The target was holo-[acyl-carrier-protein] synthase from Actinomycetota: MSAIGLDLLEIDRLERALERRPRLAQRLFTDAERAYAASKARPAQHLAARFCAKEAVAKALRLQAWSWQDIEVVGGPDGARVVLRGGLAGLGADVDVSLTHSRGMAGAVALVR

The starting binder was an antibody Fv: VH: EVQLVESGGGLVQPGGSLKLSCAASGFDDDLDIMNWVRQAPGKGLEWVARISDELFSYDTYYADSVKDRFTISRDDSKNTAYLQMNNLKTEDTAVYYCAREPEYSPIPLAYWGQGTLVTVSS VL: QTVVTQEPSLTVSPGGTVTLTCGSSTGAITAGNGVNWVQQKPGQAPRGLIGSTNNRFSGTPARFSGSLLGGKAALTLSGVQPEDEAEYYCLLYENNLWVFGGGTKLTVL

Here is the predicted structure of the unmutated complex.
């Protein structure tokens, strides 16, 4: 069973997509995730890292189809964690994540415990 | 009012070509993830092709039955998806639907067009 | 190749309850499969009913519910109406491909 997932994303690519598509941020991110990013000096890099985290979690769990609202990244300066909600809550999985961003890239890794 | 309208169907001989269009209107932003699904007369639904959005590099996917003969594409500036069908066979006779896949939301394949008929006959 | 299996036909009386099932040849269906249900009435285009196993589309009547049951996906109609007579397709998303079941023809008598 796969236990690890990784994803990378160009921050500018997400930022441009969010500017062109007025409802995309609402589709991809929960209210709490958007509020967290909006509280930061550079919101786009935090959103991009959360995008990567959701992709990494889906890869680690081998999800075939899932709602982006059902994988929530929660947490502040001492670390992020993942909460599976809605249709994914029944999986009972425990997934660790680590998020990063550097220069123009964001990334995340997910580890199923 | 959200709407998907297919066009470009018709009668064509085996070996011929057609290009289908799916025009979207009333949606808040672009096409999202677009699919073509077909239904032969008296038969069930069969998925044909899928094209992803910009965030997934417009990757394309095809059913084995149409691979190398059909090409899905999109023009986001026109909110339109296309299906180029080459080397058509009688087995390709069907009503072709486009369907929007909001992969970023919990409601996949909610919106369907009314379909366009393709008849491949000698 | 994934094969998605549904009952070919089912019959229910008005006001009754019926459950349609959807099975996969690749194994048990889980929440990670995100099963979808589509309704098609005679002579009409398909329309979405339920996504992500149990999420009703706006406009889907409350008598339709989705669930997972014994390794299969299930669509349950409670208090069936005559207008529910239709063909019902389940579909799975697997390896970036949608796979439709053969469809269940529901007859309301």
């Amino acid at each position: 069973m796969s236990a690890i997932g990784l994803d990378l994303l160009e921050i500018d690519r997400l930022e441009r997509a969010l500017e062109r598509r007025p409802r995309l941020a609402q589709r991809l991110f929960t209210d709490a995730e958007r509020a967290y990013a909006a509280s930061k000096a550079r919101p786009a890099q935090h959103l991009a890292a959360r995008f990567c985290a959701k992709e990494a979690v889906a890869k680690a769990l081998r999800l075939q189809a899932w709602s982006w609202q059902d994988i929530e990244v929660v947490g502040g300066p001492d670390g992020a964690r993942v909460v599976l909600r809605g249709g994914l809550a029944g999986l009972g999985a425990d997934v660790d994540v680590s998020l990063t961003h550097s220069r123009g890239m964001a990334g995340a890794v997910a580890l199923v415990r | 009012e959200v709407q998907l309208v297919e066009s470009g169907g018709g009668l064509v001989q085996p070996g011929g070509s057609l290009k289908l269009s799916c025009a979207a209107s009333g949606f808040d932003d672009d096409l999202d993830i677009m699919n073509w699904v077909r239904q032969a007369p008296g038969k069930g639904l069969e998925w044909v092709a899928r094209i992803s959005d910009e965030l997934f590099s417009y990757d394309t996917y095809y059913a084995d039955s149409v691979k190398d003969r059909f090409t899905i594409s999109r023009d986001d500036s026109k909110n339109t998806a296309y299906l180029q069908m080459n080397n058509l066979k009688t087995e390709d006779t069907a009503v072709y639907y486009c369907a929007r896949e909001p992969e970023y939301s919990p409601i996949p394949l909610a919106y369907w067009g009314q379909g366009t008929l393709v008849t491949v006959s000698s | 190749q994934t094969v998605v299996t549904q009952e070919p036909s089912l019959t229910v009386s008005p006001g009754g309850t019926v459950t349609l099932t959807c099975g996969s040849s690749t194994g048990a269906i889980t929440a990670g499969n995100g099963v979808n249900w589509v309704q098609q009435k005679p002579g009409q285009a398909p329309r979405g009913l339920i996504g992500s196993t149990n999420n009703r589309f706006s406009g889907t009547p409350a008598r339709f519910s989705g669930s997972l049951l014994g390794g299969k996906a299930a669509l349950t109609l409670s208090g069936v109406q005559p207008e529910d007579e239709a063909e019902y397709y389940c579909l799975l998303y697997e390896n970036n491909l949608w796979v439709f079941g053969g469809g269940t023809k529901l007859t309301v008598l």

The site had a basic, helical side, formed by target Arg13, Arg20, Arg21, Arg23 and Arg27. Beside it lay a hydrophobic patch of Leu24, Leu28, Phe51 and Trp68, and a loop running from Leu63 to Ser67. The antibody's first two heavy-chain loops brought acidic residues to the arginines, heavy-chain Tyr104 rested on the patch, and the light chain met the target loop. Residues are numbered sequentially along each chain. All structures and changes in binding described here were computed, and none was measured.

With the starting design as the baseline, heavy-chain E54F + light-chain N95W left predicted affinity about level. In CDR-H2, Glu54 had formed a salt bridge with target Arg20, whereas Phe54 lay against Arg13, Arg16, Ala17 and Arg20. In CDR-L3, Trp95 kept the backbone hydrogen bond to target Gln64 and added packing there. The new nonpolar contact may only have repaid the lost charge pair. The starting design remained the running best.

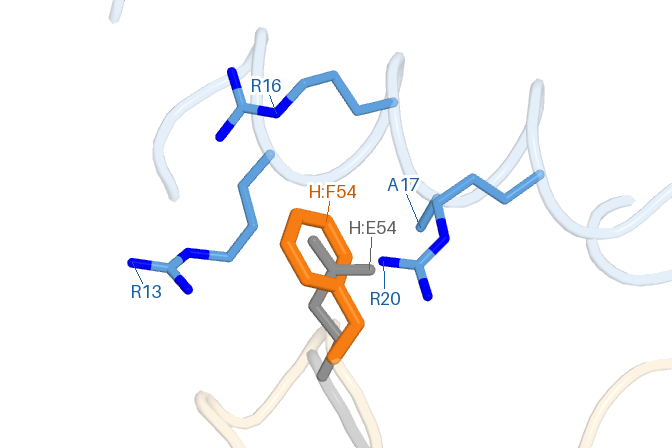
Heavy-chain E54F, with the old side chain in gray, the new one in orange, and target Arg13, Arg16, Ala17 and Arg20 in blue. Here and below, any dashes link polar atoms that lie close in one sampled model; the text follows the consensus of the predictions, so the two can differ.

Following heavy-chain D53N + Y104F, the target was predicted to be bound about as well as by the running best. Neutral Asn53 gave up the aspartate's salt bridge to target Arg21. In CDR-H3, Phe104 kept the tyrosine's contacts with target Leu24, Arg27, Leu28 and Trp68 and also reached Phe51, while light-chain Gly34 gained a main-chain hydrogen bond with target Ala65. Gains and losses appeared to cancel, and neither mutation was kept.

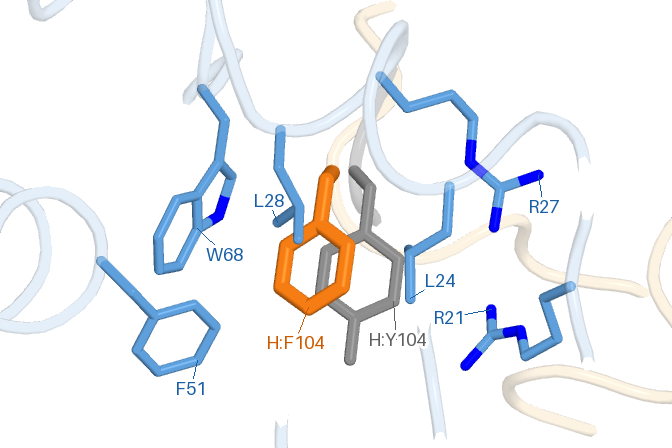
Heavy-chain Y104F among target Arg21, Leu24, Arg27, Leu28, Phe51 and Trp68.

Once heavy-chain I107R + light-chain G34N was introduced, the modelled interaction strengthened. Gly34 in CDR-L1 had only grazed target Ala65, but Asn34 packed against it and hydrogen-bonded to its backbone, a task well suited to a short amide. Heavy-chain Tyr104 gained a main-chain hydrogen bond with target Trp68, and light-chain Asn95 gained a hydrogen bond to target Gln64, although light-chain Gly32 lost its bond to Ala65. Position 107 made no lasting contact as either residue. Asn34 was thus the more visible explanation, though an indirect effect of Arg107 could not be excluded. Both mutations were carried forward.

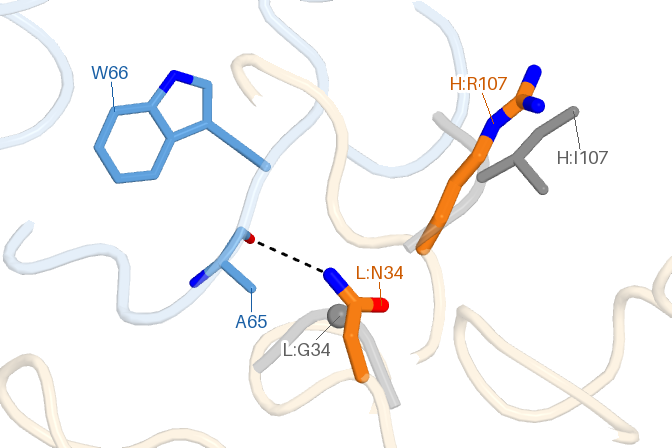
Light-chain G34N and heavy-chain I107R, with target Ala65 and Trp66.

Computed binding after heavy-chain F56Q + Y104F moved downward from this new running best. Phe56 in CDR-H2 had lain against target Phe51, Glu55 and Trp68, and the polar glutamine found no stable partner. Phe104 stayed on the hydrophobic patch but lacked the main-chain bond to Trp68, and heavy-chain Pro106 came away from target Ser67. Removing an aromatic ring from aromatic neighbours was a plausible cost, though it could not be separated from the change at 104.

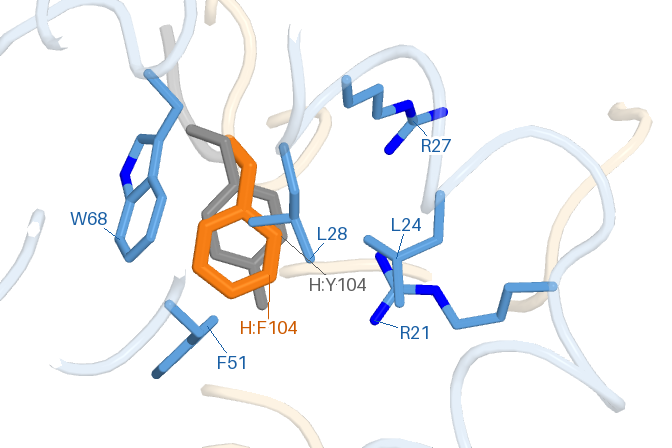
Heavy-chain Y104F beside target Leu24, Leu28, Phe51 and Trp68.

Heavy-chain E54Y + Y104R was expected to weaken binding greatly. Tyr54 exchanged the salt bridge with target Arg20 for packing on that residue and a hydrogen bond to Arg16. Arg104 paired with target Glu55 and touched Trp66 and Trp68, but left Leu24 and Leu28 and lost the main-chain bond. Hydrogen bonds from heavy-chain Glu103 to target Arg27 and from light-chain Asn95 to target Gln64 also disappeared. A new salt bridge seemed poor compensation for uncovering the leucines.

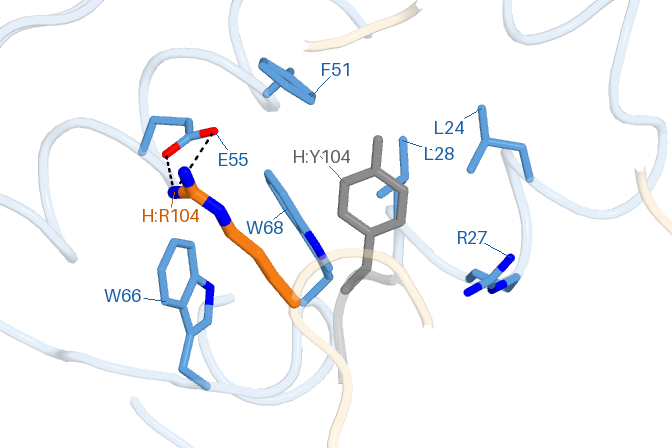
Heavy-chain Y104R with target Leu24, Leu28, Glu55, Trp66 and Trp68.

Against the running best, heavy-chain Y104W + S105T lowered predicted affinity. Trp104 held none of the tyrosine's contacts, and Thr105 lost the serine's faint touch on target Trp66 and Ser67. The backbone bond from heavy-chain Glu103 to target Arg27 went too. A larger ring next to a branched residue may have prevented this stretch of CDR-H3 from seating.

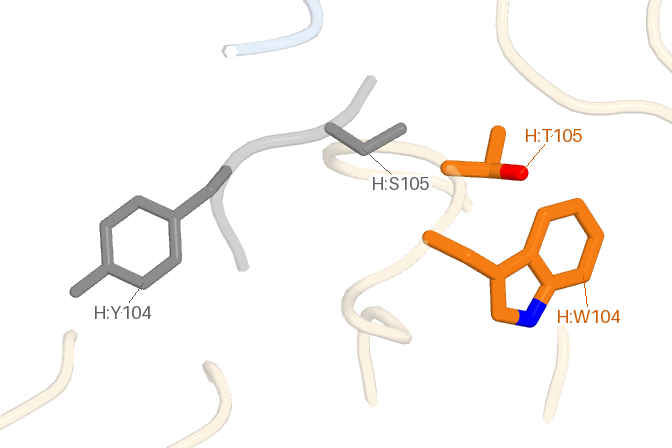
Heavy-chain Y104W + S105T, with the old binder laid onto the new pose and no target residue near enough to draw.

After heavy-chain S105P + light-chain E94H, the target was predicted to be bound less well. Pro105 packed against target Trp66 and Ser67 more fully than serine had, but its heavy-chain neighbours Glu103 and Tyr104 lost their backbone bonds to target Arg27 and Trp68. Light-chain position 94 only brushed target Gln64 in either form. Proline restricts the backbone, and here it may have bought local packing at the expense of the loop's hydrogen bonds.

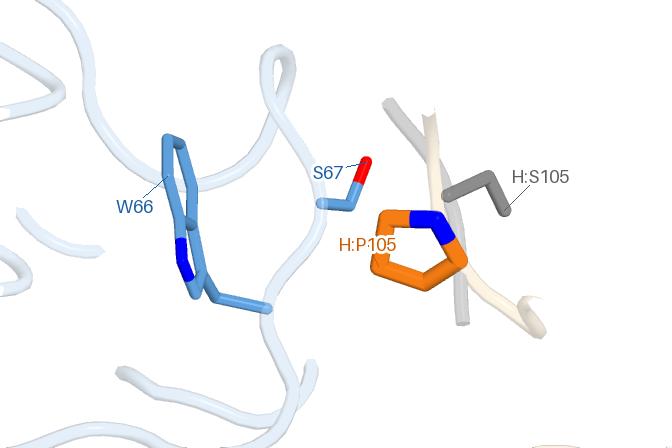
Heavy-chain S105P next to target Trp66 and Ser67.

When heavy-chain F56D + Y104G was introduced, the modelled interaction weakened sharply. Asp56 replaced aromatic packing with a negative charge close to target Glu55. Gly104 retained the main-chain bond with target Trp68 but had no side chain to cover Leu24, Leu28 or Trp68. That bond was apparently insufficient when both rings were gone and like charges faced each other.

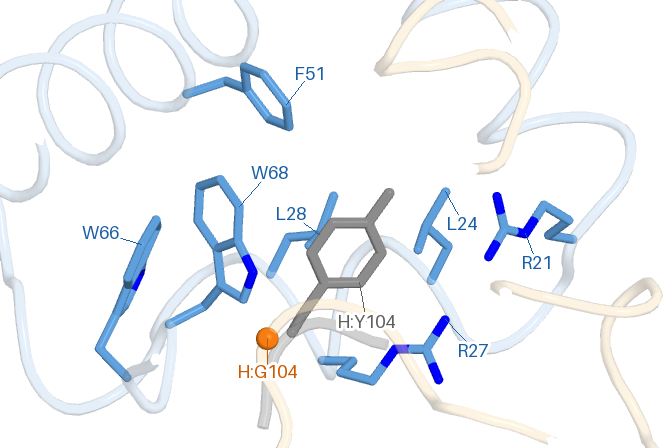
Heavy-chain Y104G with target Leu24, Leu28, Phe51, Trp66 and Trp68.

Per the model, binding after heavy-chain E103Q + light-chain G32H moved upward. Gly32 had scarcely met target Gln64 and Ala65, whereas the histidine ring reached Leu91 and packed against it. Gln103 lost the backbone bond to target Arg27 and made only glancing contact with Arg27 and Trp68. The added packing offered one explanation, while the contacts showed no clear benefit from the glutamine. Neither was tested alone, and the pair entered the running best.

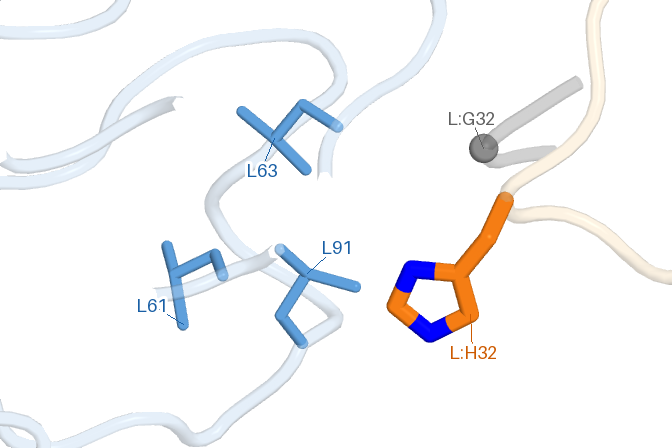
Light-chain G32H near target Leu61, Leu63 and Leu91.

Heavy-chain D28S + D32S was expected to weaken binding severely. In CDR-H1, Asp28 had packed against target Arg23 and made a backbone hydrogen bond to it, and Asp32 had bridged Arg21 and Arg27. Neither serine held on to the target. The rest of the loop shifted partners: Asp29 lost its salt bridges, Asp30 moved from target Arg20 to Arg27, and Leu31 settled on target Arg21 and Leu24. The arginine cluster seemed to need carboxylates, for which neutral hydroxyls were no substitute.

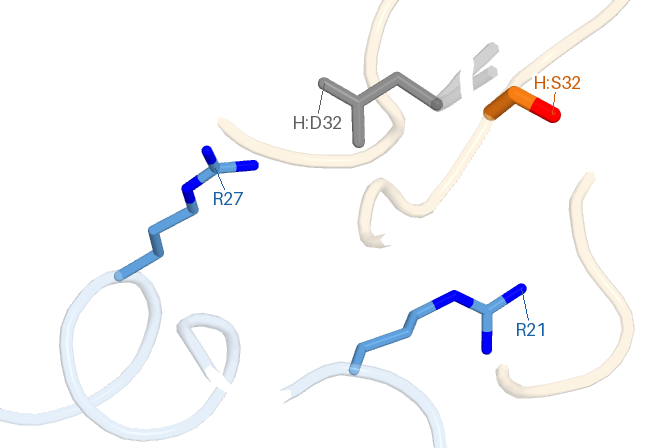
Heavy-chain D32S with target Arg21 and Arg27.

Relative to the running best, heavy-chain Y104F + A110S lowered computed affinity by a wide margin. Phe104 still covered the hydrophobic patch, but without the main-chain bond to target Trp68. Position 110 had no sustained contact before or after. Heavy-chain Glu54, Leu55 and Phe56 lost packing with target Ala17, Phe51 and Trp68 respectively, although light-chain His32 gained a bond to the backbone of target Leu61. These small chemical changes appeared to have loosened neighbouring CDR-H2.

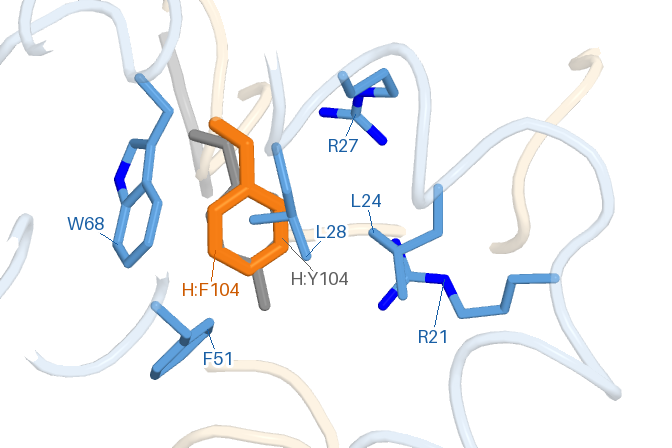
Heavy-chain Y104F amid target Leu24, Arg27, Leu28, Phe51 and Trp68.

Following heavy-chain Q103F + Y104F, the target was predicted to be bound far worse. Phe103, replacing a barely engaged glutamine, lay on target Arg21, Leu24 and Leu28 and made a backbone bond to Trp68, leaving Phe104 with Arg27 alone. Heavy-chain Asp29 lost its salt bridge to target Arg21, while heavy-chain Glu54 gained one to Arg16. The adjacent rings seemed to compete for the same patch.

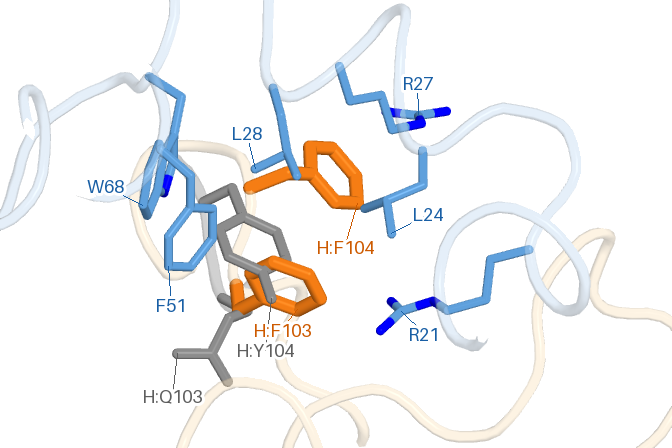
Heavy-chain Q103F + Y104F with target Arg21, Leu24, Arg27, Leu28 and Trp68.

With heavy-chain Y104F + light-chain H32Y in place, the modelled interaction became much weaker. Tyr32 kept the contact with target Leu91 and added Leu63. Phe104 packed against the same residues as the tyrosine had, but again lacked the main-chain bond. Heavy-chain Glu54, Phe56 and Pro106 lost contact with target Ala17, Trp68 and Trp66 respectively. Since the Tyr104 hydroxyl was not part of the missing bond, any influence it had on that bond was presumably through the position of the loop.

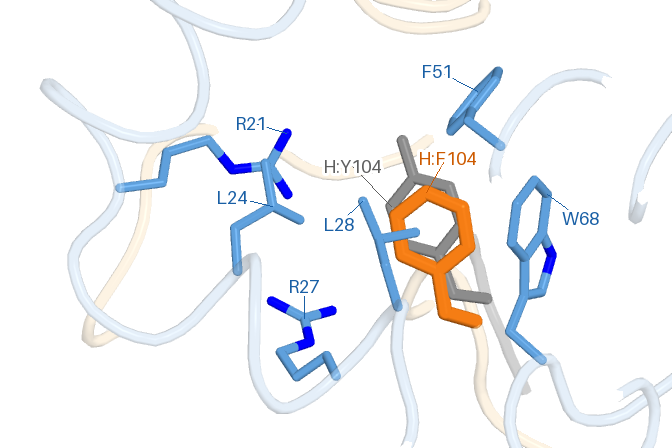
Heavy-chain Y104F alongside target Leu24, Leu28, Phe51 and Trp68.

Computed binding after heavy-chain Y104F + light-chain Y93L moved steeply downward. Phe104 traded target Leu24 for Phe51 and lost the bond to Trp68. In CDR-L3, Leu93 hardly reached target Gln64, on which the tyrosine ring had rested. Light-chain His32 made new contacts with target Leu61 and Leu63, but these evidently did not offset the loss of the two tyrosines.

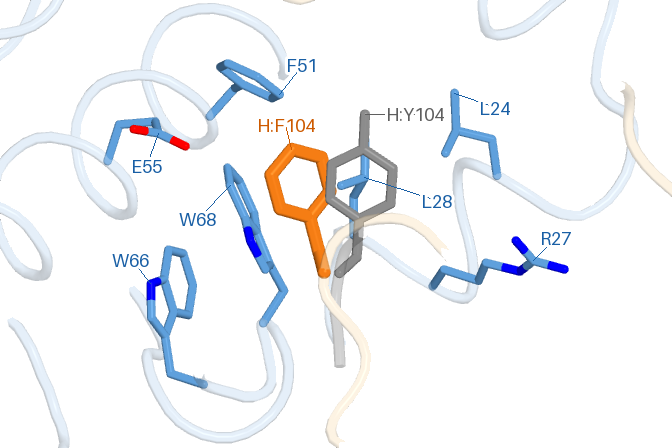
Heavy-chain Y104F with target Leu24, Leu28, Phe51, Glu55, Trp66 and Trp68.

Heavy-chain L31D + Q103F was expected to weaken binding greatly. Asp31, replacing a leucine with no stable contact, formed a salt bridge with target Arg20 and lay against Arg21. However, heavy-chain Asp76 lost its own bridge to Arg20, and heavy-chain Asp32 lost its bridge to Arg27. Phe103 moved onto target Leu28 and Trp68, while heavy-chain Tyr104 picked up Arg27. The new residues may largely have redistributed partners that were already engaged, although the contacts did not fully explain so large a loss.

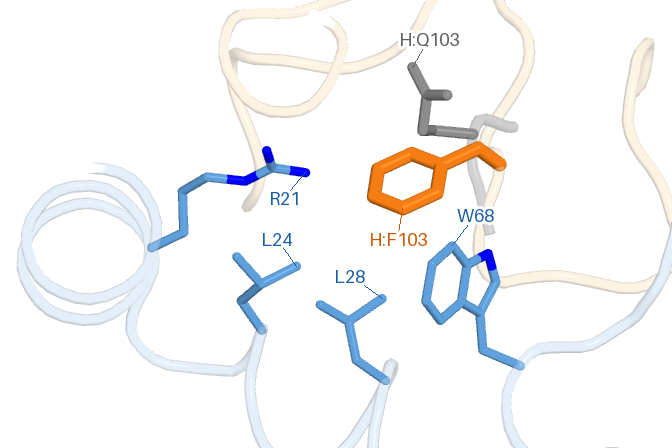
Heavy-chain Q103F beside target Arg21, Leu24, Leu28 and Trp68.

The best design overall carried heavy-chain E103Q + I107R and light-chain G32H + G34N. It was predicted to bind far better than the starting antibody, with moderate confidence in the modelled interface.

Its sequence was: VH: EVQLVESGGGLVQPGGSLKLSCAASGFDDDLDIMNWVRQAPGKGLEWVARISDELFSYDTYYADSVKDRFTISRDDSKNTAYLQMNNLKTEDTAVYYCAREPQYSPRPLAYWGQGTLVTVSS VL: QTVVTQEPSLTVSPGGTVTLTCGSSTGAITAHNNVNWVQQKPGQAPRGLIGSTNNRFSGTPARFSGSLLGGKAALTLSGVQPEDEAEYYCLLYENNLWVFGGGTKLTVL

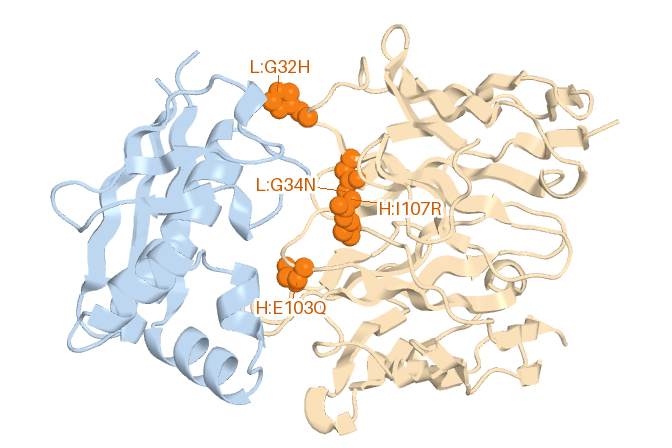
The whole final complex, with the target in pale blue, the binder in pale orange and the side chains that differ from the start as orange spheres.

The predictions favored a binder that met each part of the site with matching chemistry. Opposite the target arginines they favored acids: heavy-chain Asp28, Asp29, Asp30, Asp32, Asp53 and Glu54, supported by framework Asp76. The acids at 53 and 54 could each be replaced without net loss in mutants that gained other contacts, but those at 28 and 32 could not both become serine. On the hydrophobic patch the preference was for heavy-chain Phe56 and Tyr104, flanked by Leu55 and Pro106, with the tyrosine's main chain bonded to target Trp68. Phenylalanine at 104 was tolerated before that bond appeared, but every later mutant containing it fared worse, always in company with another mutation.

Along the target loop and at Leu91, the predictions favored light-chain Asn34 and His32 over glycines, in designs that also gained heavy-chain Arg107 and Gln103, with light-chain Tyr93 and Asn95 holding target Gln64. They disfavored mutants with an acid facing target Glu55, with arginine, glycine or tryptophan at heavy-chain 104, or with phenylalanine at 103 or proline at 105 beside it. Added contacts seldom improved predicted binding when they disturbed the seating of Tyr104 or the established salt bridges.